Researcher: The target is a response regulator transcription factor from Adlercreutzia, possibly just one domain: MAAVAVIAIVTLLVLNKREIDERWGLAFLGKRATEEDERSRLAHRCAEVATRGRLTPREGEVLELLAEGKSLSGVASELIIAEGTAKAHTRHIYEKLGINTRQELLDLLMAES

The starting antibody Fv, numbered sequentially along each chain, is: VH: QVQLVQSGAEVKKPGSSVKVSCKASGGTLSNSLTSWVRQAPGQGLEWMGWIIIADGDTNYAQKFQGRVIITADESSNTAYMELNSLKSEDTAVYYCAKEGGGGGGGGGGGNSYGLAIWGQGTMVTVSS VL: DIVLTQTPLSLPVSLGDQASISCRSSQSVVDNDLGTYFHWYLQKPGQSPKLLIYKVSNRASGVPDRFSGSGSGTDFTLKISRVEAEDLGVYFCSQSDKDQRVTFGAGTKLELK

Co-folded model of the target and the binder:
């Protein structure tokens, strides 16, 4: 009685562990695929928004970095420009798109065209 | 280190125009915001506008909109401010000033912000 | 335009005194998205202005630690813990707002009693 129950519990734990490991592996791969798909959708959406907003090439680069979640300091470092310059580009982007905040930018990028 | 050298003093008649130059050495203006600020004798600082030299984007103070033109020549590393329809109250020292950072500083431009580098100033006198 | 009101306009001191200069904006200059672009400058007699403090509280290169900046919202303060002769001159506050416009306060003259 007790030995059979212990074997059943251990067997169940082993089977669940394997299934859990496979599910976690599949979840990780699905998470990566979903993140890559979202990044691709964001990149295409950024290009569309930049065209519709008549953004300059530099503003388009700033838009992509903002969409990736970079701070103004991060944008400045990436583009090798001063932070005040990155701020000015960001304000021009917001003005051309009729928005005021990063959240509004993200909402715009996620909205259906 | 980055230095801003401005053109010399000018005496102008009312109704004329002036164009002041600001040349950078030891670094580039291309990666930073460049402002023009003036100071009438005995008065405070008055911002006129800025330019992002790499793409020519400008922003002007409302008081100067329509009279000021800020330009740049990226190949000569020089910014310009032109003020039209001069009046006696335009008598002032005109400064160019560059924000810090952007990798354009000649000794390792840190990411400092605000107008970190100032030209020596250009006196413009408007008199009949 | 955002108006910056400095107080006092003249601040007589003895060397070694602590000095405090206030700057109030007509509306909030805090931008939780882009940062707070509020700065302090010193102009010594016959010289160009010099950046002292950027983004509220950061000392510019070469500025002694007796200078400190603080504030939030509409109220900002520059403090000098022990005034030295080289600190005499006119102090200006400055801001760059969400409209990308720059304004200066009228200045505070720090002078000997």
């Amino acid at each position: 009685m007790a030995a059979v129950a212990v074997i059943a519990i251990v067997t169940l734990l082993v089977l669940n562990k394997r299934e859990i490991d496979e599910r976690w592996g599949l979840a990780f791969l699905g998470k990566r695929a979903t993140e890559e798909d979202e990044r691709s959708r964001l990149a295409h959406r950024c290009a569309e928004v930049a065209t519709r907003g008549r953004l300059t090439p530099r503003e388009g680069e700033v838009l992509e970095l903002l969409a990736e979640g970079k701070s103004l300091s991060g944008v400045a470092s990436e583009l090798i420009i001063a932070e005040g310059t990155a701020k000015a580009h960001t304000r021009h982007i917001y003005e051309k798109l009729g928005i005021n905040t990063r959240q509004e930018l993200l909402d715009l990028l996620m909205a259906e065209s | 280190q980055v230095q801003l050298v401005q053109s010399g003093a000018e005496v102008k008649k009312p109704g004329s125009s002036v164009k002041v130059s600001c040349k950078a050495s030891g670094g580039t203006l291309s990666n930073s915001l460049t402002s023009w600020v003036r100071q009438a004798p005995g008065q405070g600082l008055e911002w006129m506008g800025w330019i992002i030299i790499a793409d020519g984007d400008t922003n002007y103070a409302q008081k100067f909109q329509g009279r000021v033109i800020i330009t740049a020549d990226e190949s000569s590393n020089t910014a310009y401010m032109e003020l039209n329809s001069l009046k006696s109250e335009d008598t002032a020292v005109y400064y160019c000033a560059k924000e810090g950072g952007g990798g354009g500083g000649g000794g390792g431009g840190g990411n400092s912000y605000g107008l970190a580098i100032w030209g020596q100033g250009t006196m413009v006198t408007v008199s009949s | 335009d955002i108006v910056l009101t400095q107080t006092p306009l003249s601040l007589p001191v003895s060397l070694g005194d602590q000095a405090s200069i206030s700057c109030r904006s007509s509306q909030s200059v805090v931008d939780n998205d882009l940062g707070t672009y509020f700065h302090w400058y010193l102009q010594k007699p016959g010289q160009s202005p010099k950046l002292l403090i950027y983004k509220v509280s950061n000392r510019a290169s070469g500025v002694p630690d007796r200078f400190s900046g603080s504030g939030s919202g509409t109220d900002f303060t520059l403090k000098i813990s022990r005034v030295e002769a080289e600190d005499l001159g006119v102090y200006f506050c400055s801001q760059s707002d969400k409209d990308q416009r720059v304004t200066f306060g009228a200045g505070t003259k720090l002078e000997l009693k």

Where does it sit?

Modeller: Mainly on the target's largely helical stretch from Ala82 to Tyr94, with VL also reaching Leu72 and Arg102. All structures and binding outcomes here come from computation, not measurement.

Researcher: VL Lys98 only grazes target Arg91. Should I worry that K98W might wreck binding?

Modeller: Yes, binding is predicted to worsen. No reliable pose emerges, so contacts can't explain why. The template, our best design so far, stays.

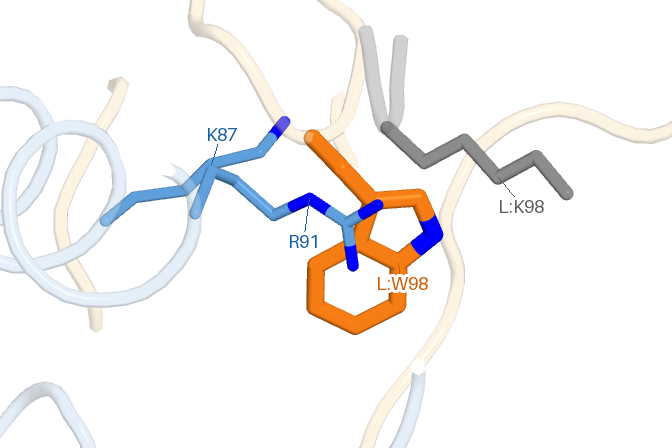
VL K98W overlaid on the earlier pose near target Lys87 and Arg91, with the old side chain gray, the new orange and the target blue. The close-ups each come from a single predicted structure, whose polar contacts are dashed; the text counts only contacts that most of the models share.

Researcher: VH Gly103 brushes target Ile80, and VL Ser96's backbone hydrogen-bonds to target Lys87. Would VH G103T with VL S96G mature affinity?

Modeller: No, predicted affinity stays about flat, so neither is kept. Thr103 still only brushes Ile80. Gly96 loses the bond, but VL Asp97 now packs against Lys87, perhaps compensating.

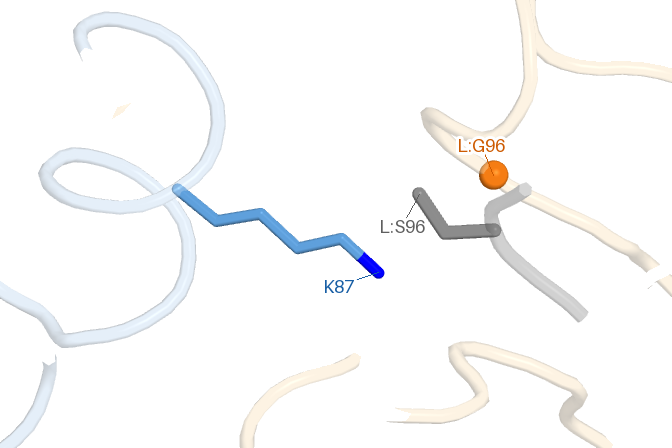
VL S96G beside target Lys87.

Researcher: VL Gln100 rests against target Arg91. What does Q100N do for engagement?

Modeller: Probably stronger engagement, by prediction, and this becomes the template. Asn100 hydrogen-bonds to target Lys87 and packs against it and Ala88, while VL Ser96 adds a bond to Lys87. The shorter amide seems better placed for that lysine.

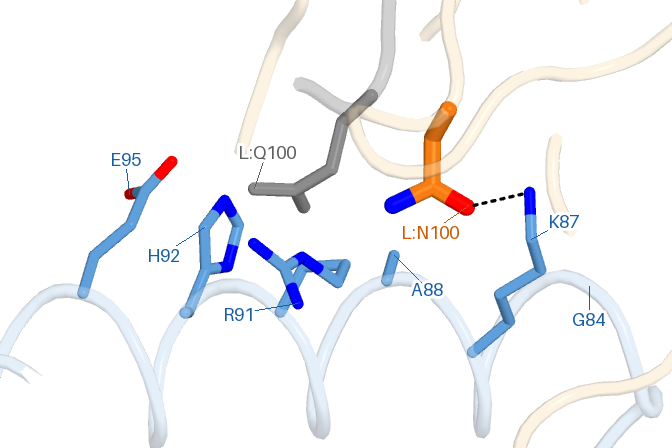
VL Q100N among target Lys87, Ala88 and Arg91.

Researcher: VH Ser32 skims target Ala82 and Thr85, and VL Leu34 packs against target Leu72. Could VH S32N with VL L34G hurt?

Modeller: Yes, predicted binding weakens, and both are dropped. Asn32 bonds to Thr85 and the Ala82 backbone, but VH Asn31 loses its own Ala82 bond, and Gly34 gives up the hydrophobic contact. Either mutation could be responsible.

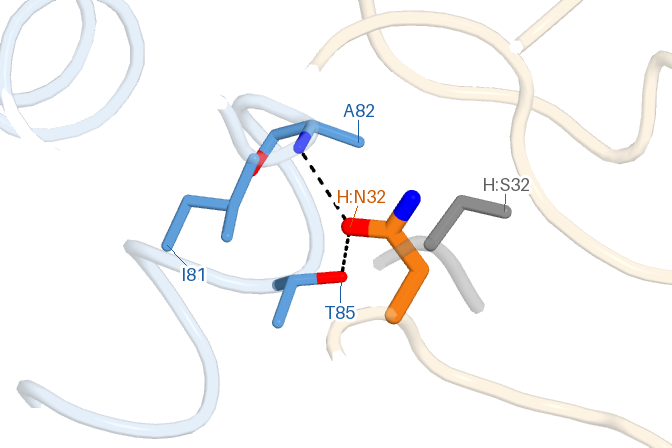
VH S32N near target Ala82 and Thr85.

Researcher: VH Glu99 packs against target Ala82 and Gly84 and hydrogen-bonds to the backbone of Gly84 and Thr85. Is E99Y affinity-maturing?

Modeller: No, it sharply erodes predicted affinity, leaving no credible pose, and is discarded. Glutamate probably caps the start of a target helix, accepting bonds from exposed backbone NH groups in a way a bulky phenol can't.

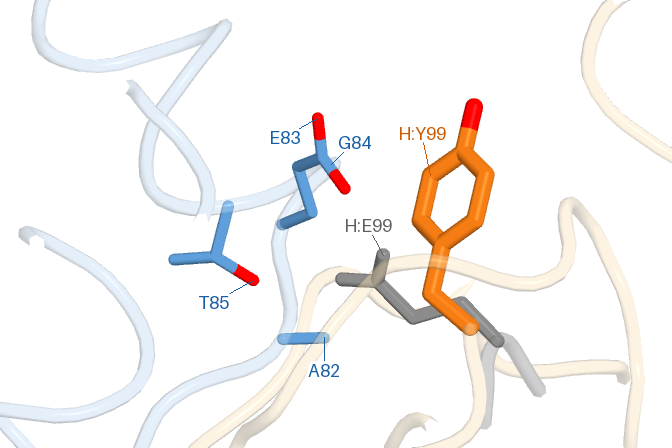
VH E99Y by target Gly84 and Thr85.

Researcher: VL Asp33 forms a salt bridge with target Arg102 and a hydrogen bond with Tyr94. What follows from D33N?

Modeller: Weaker engagement is expected, so aspartate stays. Asn33 holds no lasting contact. The two are nearly the same shape, which suggests the charge is what counts.

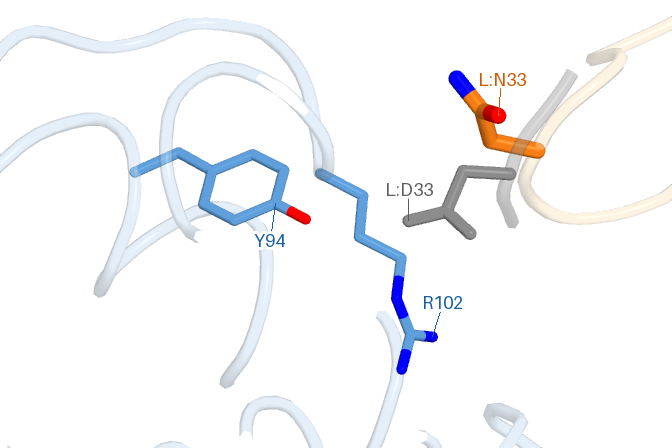
VL D33N with target Tyr94 and Arg102.

Researcher: Is L34I a risk, given VL Leu34's packing against target Leu72?

Modeller: No, it seems to leave predicted binding alone, and the template is unchanged. Ile34 keeps Leu72 and also meets target Lys87. Either branched hydrophobic side chain apparently serves.

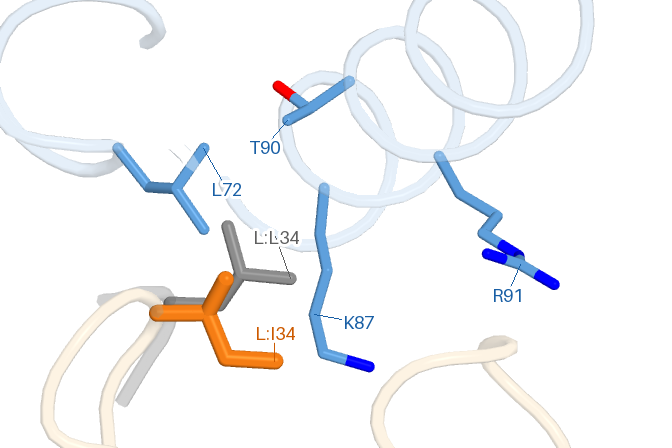
VL L34I near target Leu72 and Lys87.

Researcher: VL Asn100 bonds to target Lys87 and lies against Ala88. Would N100G improve affinity?

Modeller: No, modelled affinity falls and the pose becomes uncertain, so asparagine stays. Glycine removes the amide that engages Lys87 and may also loosen the loop.

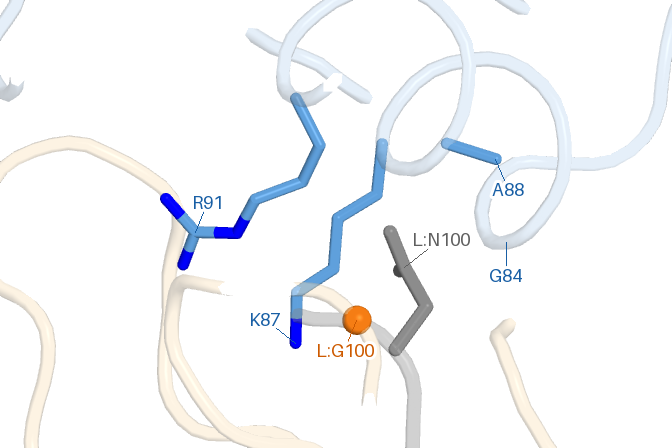
VL N100G beside target Lys87 and Ala88.

Researcher: VH Ser32 lightly touches target Ala82 and Thr85, as VL Lys98 does target Lys87 and Arg91. What do you expect from VH S32N with VL K98D?

Modeller: Probably weaker engagement, so neither carries forward. Asp98's backbone bonds to Arg91, and Asn32 again bonds to Ala82 and Thr85, while VH Asn31 loses its hold on target Ile81 and Ala82. Both S32N variants disturb Asn31, a plausible cost, though neither isolates it.

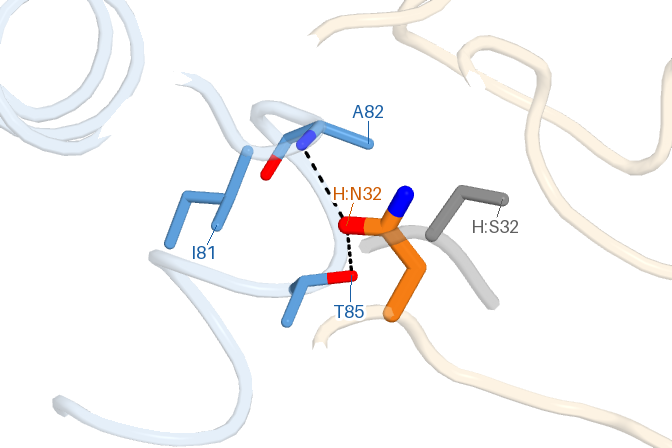
VH S32N near target Ile81, Ala82 and Thr85.

Researcher: VH Asp55 grazes target His89, VH Gly104 has no stable contact, and VL Asp33 holds target Arg102 and Tyr94. Might VH D55Y and G104N with VL D33N spoil binding?

Modeller: Yes, predicted binding is far worse, with no trustworthy pose, and all are rejected. D33N is unfavorable alone, so the larger drop suggests the VH mutations add to the damage.

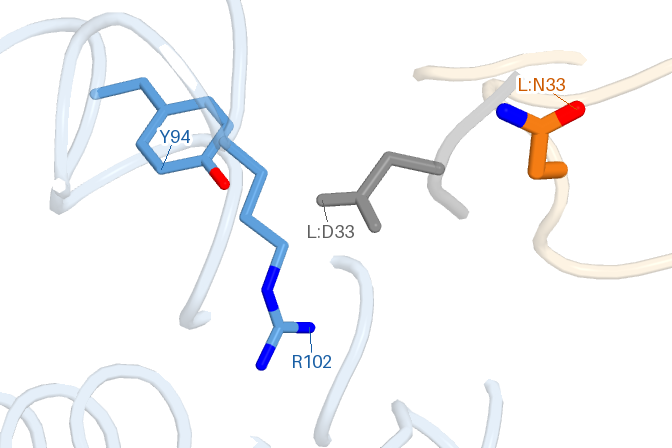
VL D33N by target Tyr94 and Arg102.

Researcher: Back at VH Glu99, which bonds to the target's Gly84 and Thr85 backbone, would E99N mature affinity?

Modeller: No, computed affinity drops steeply and no convincing pose remains. Glutamate stays. Since a small amide fares as badly as tyrosine, the site likely needs glutamate's reach, its charge, or both.

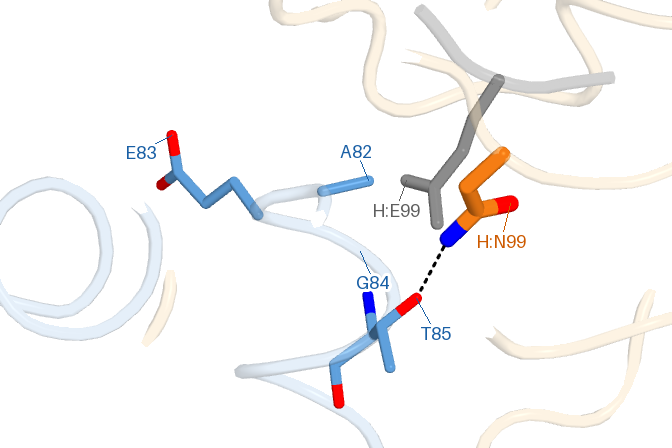
VH E99N near target Gly84 and Thr85.

Researcher: In VL, Asp33 pairs with target Arg102, Asp99 brushes target Arg91, and Asn100 bonds to target Lys87. Predict engagement with D33G, D99Y and N100W.

Modeller: Probably much weaker, without a dependable modelled pose, so the template stands. Two useful polar side chains go and two large rings arrive, and the blame can't be divided.

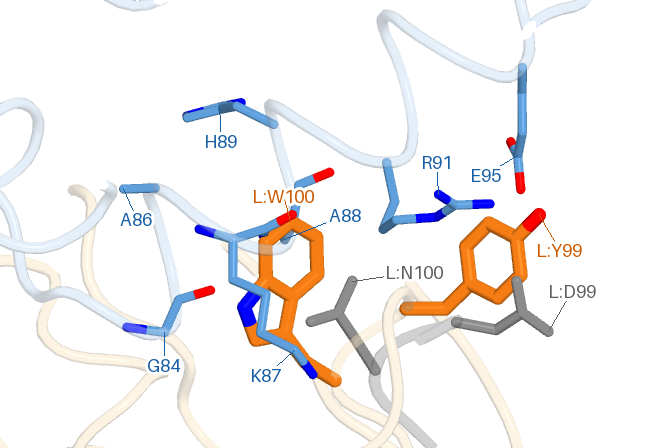
VL N100W and D99Y overlaid on the earlier pose near target Lys87, Ala88 and Arg91.

Researcher: VH Tyr113 packs against target Glu83, and VL Ser96 hydrogen-bonds to target Lys87. Should VH Y113S with VL S96L worry me?

Modeller: No, the pair is predicted to enhance binding and enters the template. Ser113 only skims Glu83, and Leu96 trades hydrogen bonds for packing against Lys87. Leucine may suit lysine's hydrocarbon stem, but this step doesn't separate the two mutations.

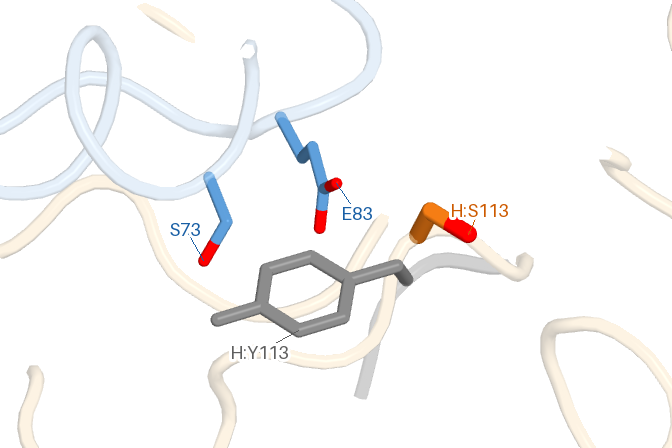
VH Y113S beside target Ser73 and Glu83.

Researcher: VH Asn31 packs against target Ile81, with backbone bonds to Ala82 and Thr85. VH Asp55 grazes target His89, and VL Lys98 sits near the like-charged target Arg91. Are VH N31Y and D55E with VL K98W affinity-maturing?

Modeller: Yes, together they raise predicted affinity and form the new template. Tyr31 keeps those contacts, the longer Glu55 packs against His89, and Trp98 lies against the target's Arg91, Tyr94 and Asn100. Replacing repulsion with aromatic packing may help, but K98W alone is unfavorable in the starting design, so any benefit seems to depend on context.

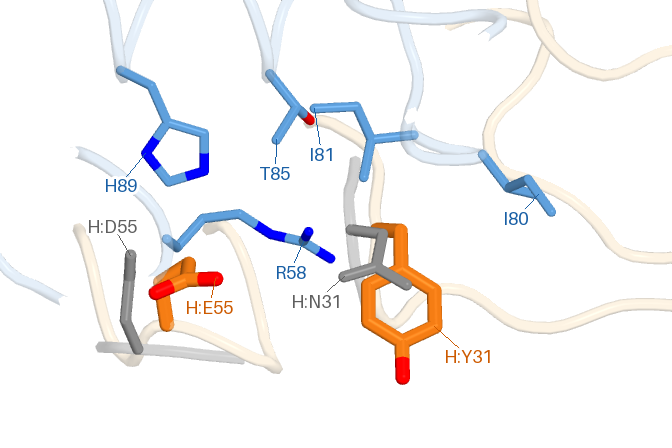
VH N31Y and D55E near target Ile81, Thr85 and His89.

Researcher: In VH, Tyr31 holds target Ile81, Ala82 and Thr85, Ser32 skims the latter two, and Asp57 bonds to target His92. What about Y31E, S32M and D57S?

Modeller: Probably little change in predicted engagement, so none is adopted. Glu31 swaps the old contacts for a salt bridge with target Arg58, Met32 takes over Ile81, and Ser57 loses the His92 bond. Gains and losses appear to cancel.

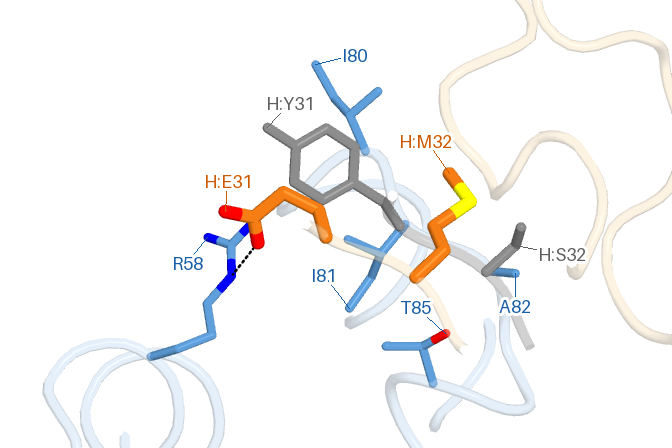
VH Y31E and S32M near target Arg58 and Ile81.

Researcher: VH Ser112 hydrogen-bonds to and packs against target Glu83. Could S112E damage binding?

Modeller: No, predictions say it should enhance it, and it joins the template. Yet Glu112 makes no persistent target contact, and VH Glu99 loses one bond to Thr85. The contacts don't explain this gain.

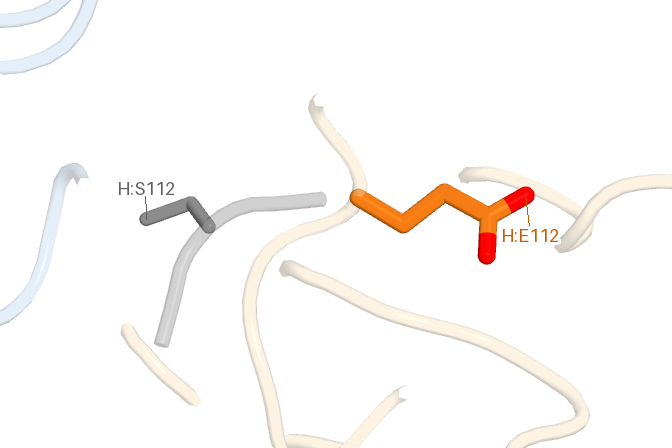
VH S112E, with the old binder overlaid on the new pose and no target residue close enough to draw.

Researcher: Which design comes out best overall?

Modeller: That one, with a confidently modelled interface and far better predicted binding than the start. It carries VH N31Y, D55E, S112E and Y113S, and VL S96L, K98W and Q100N: VH: QVQLVQSGAEVKKPGSSVKVSCKASGGTLSYSLTSWVRQAPGQGLEWMGWIIIAEGDTNYAQKFQGRVIITADESSNTAYMELNSLKSEDTAVYYCAKEGGGGGGGGGGGNESGLAIWGQGTMVTVSS VL: DIVLTQTPLSLPVSLGDQASISCRSSQSVVDNDLGTYFHWYLQKPGQSPKLLIYKVSNRASGVPDRFSGSGSGTDFTLKISRVEAEDLGVYFCSQLDWDNRVTFGAGTKLELK

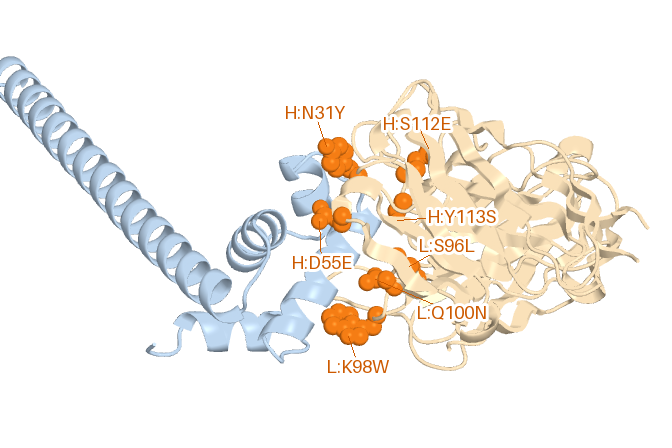
The final complex, target pale blue and binder pale orange, with side chains that differ from the start as orange spheres.

Researcher: So what does this target want?

Modeller: The predictions favor two acidic anchors: VH Glu99 at the target's Gly84 and Thr85 backbone, and VL Asp33 against Arg102. They favor asparagine at VL 100 for target Lys87, and leucine or isoleucine at VL 34 for Leu72. VL Tyr37 and Lys55 engage target Glu83, though neither is varied.

With support only from combined mutations, they also favor VL Leu96 on Lys87, VL Trp98 on Arg91 and Tyr94, VH Tyr31 on Ile81, VH Glu55 on His89, and a small serine at VH 113. Glutamate at VH 112 is favored for unclear reasons.

They argue against neutralizing either anchor, against glycine at VL 100 and, more tentatively, against asparagine at VH 32.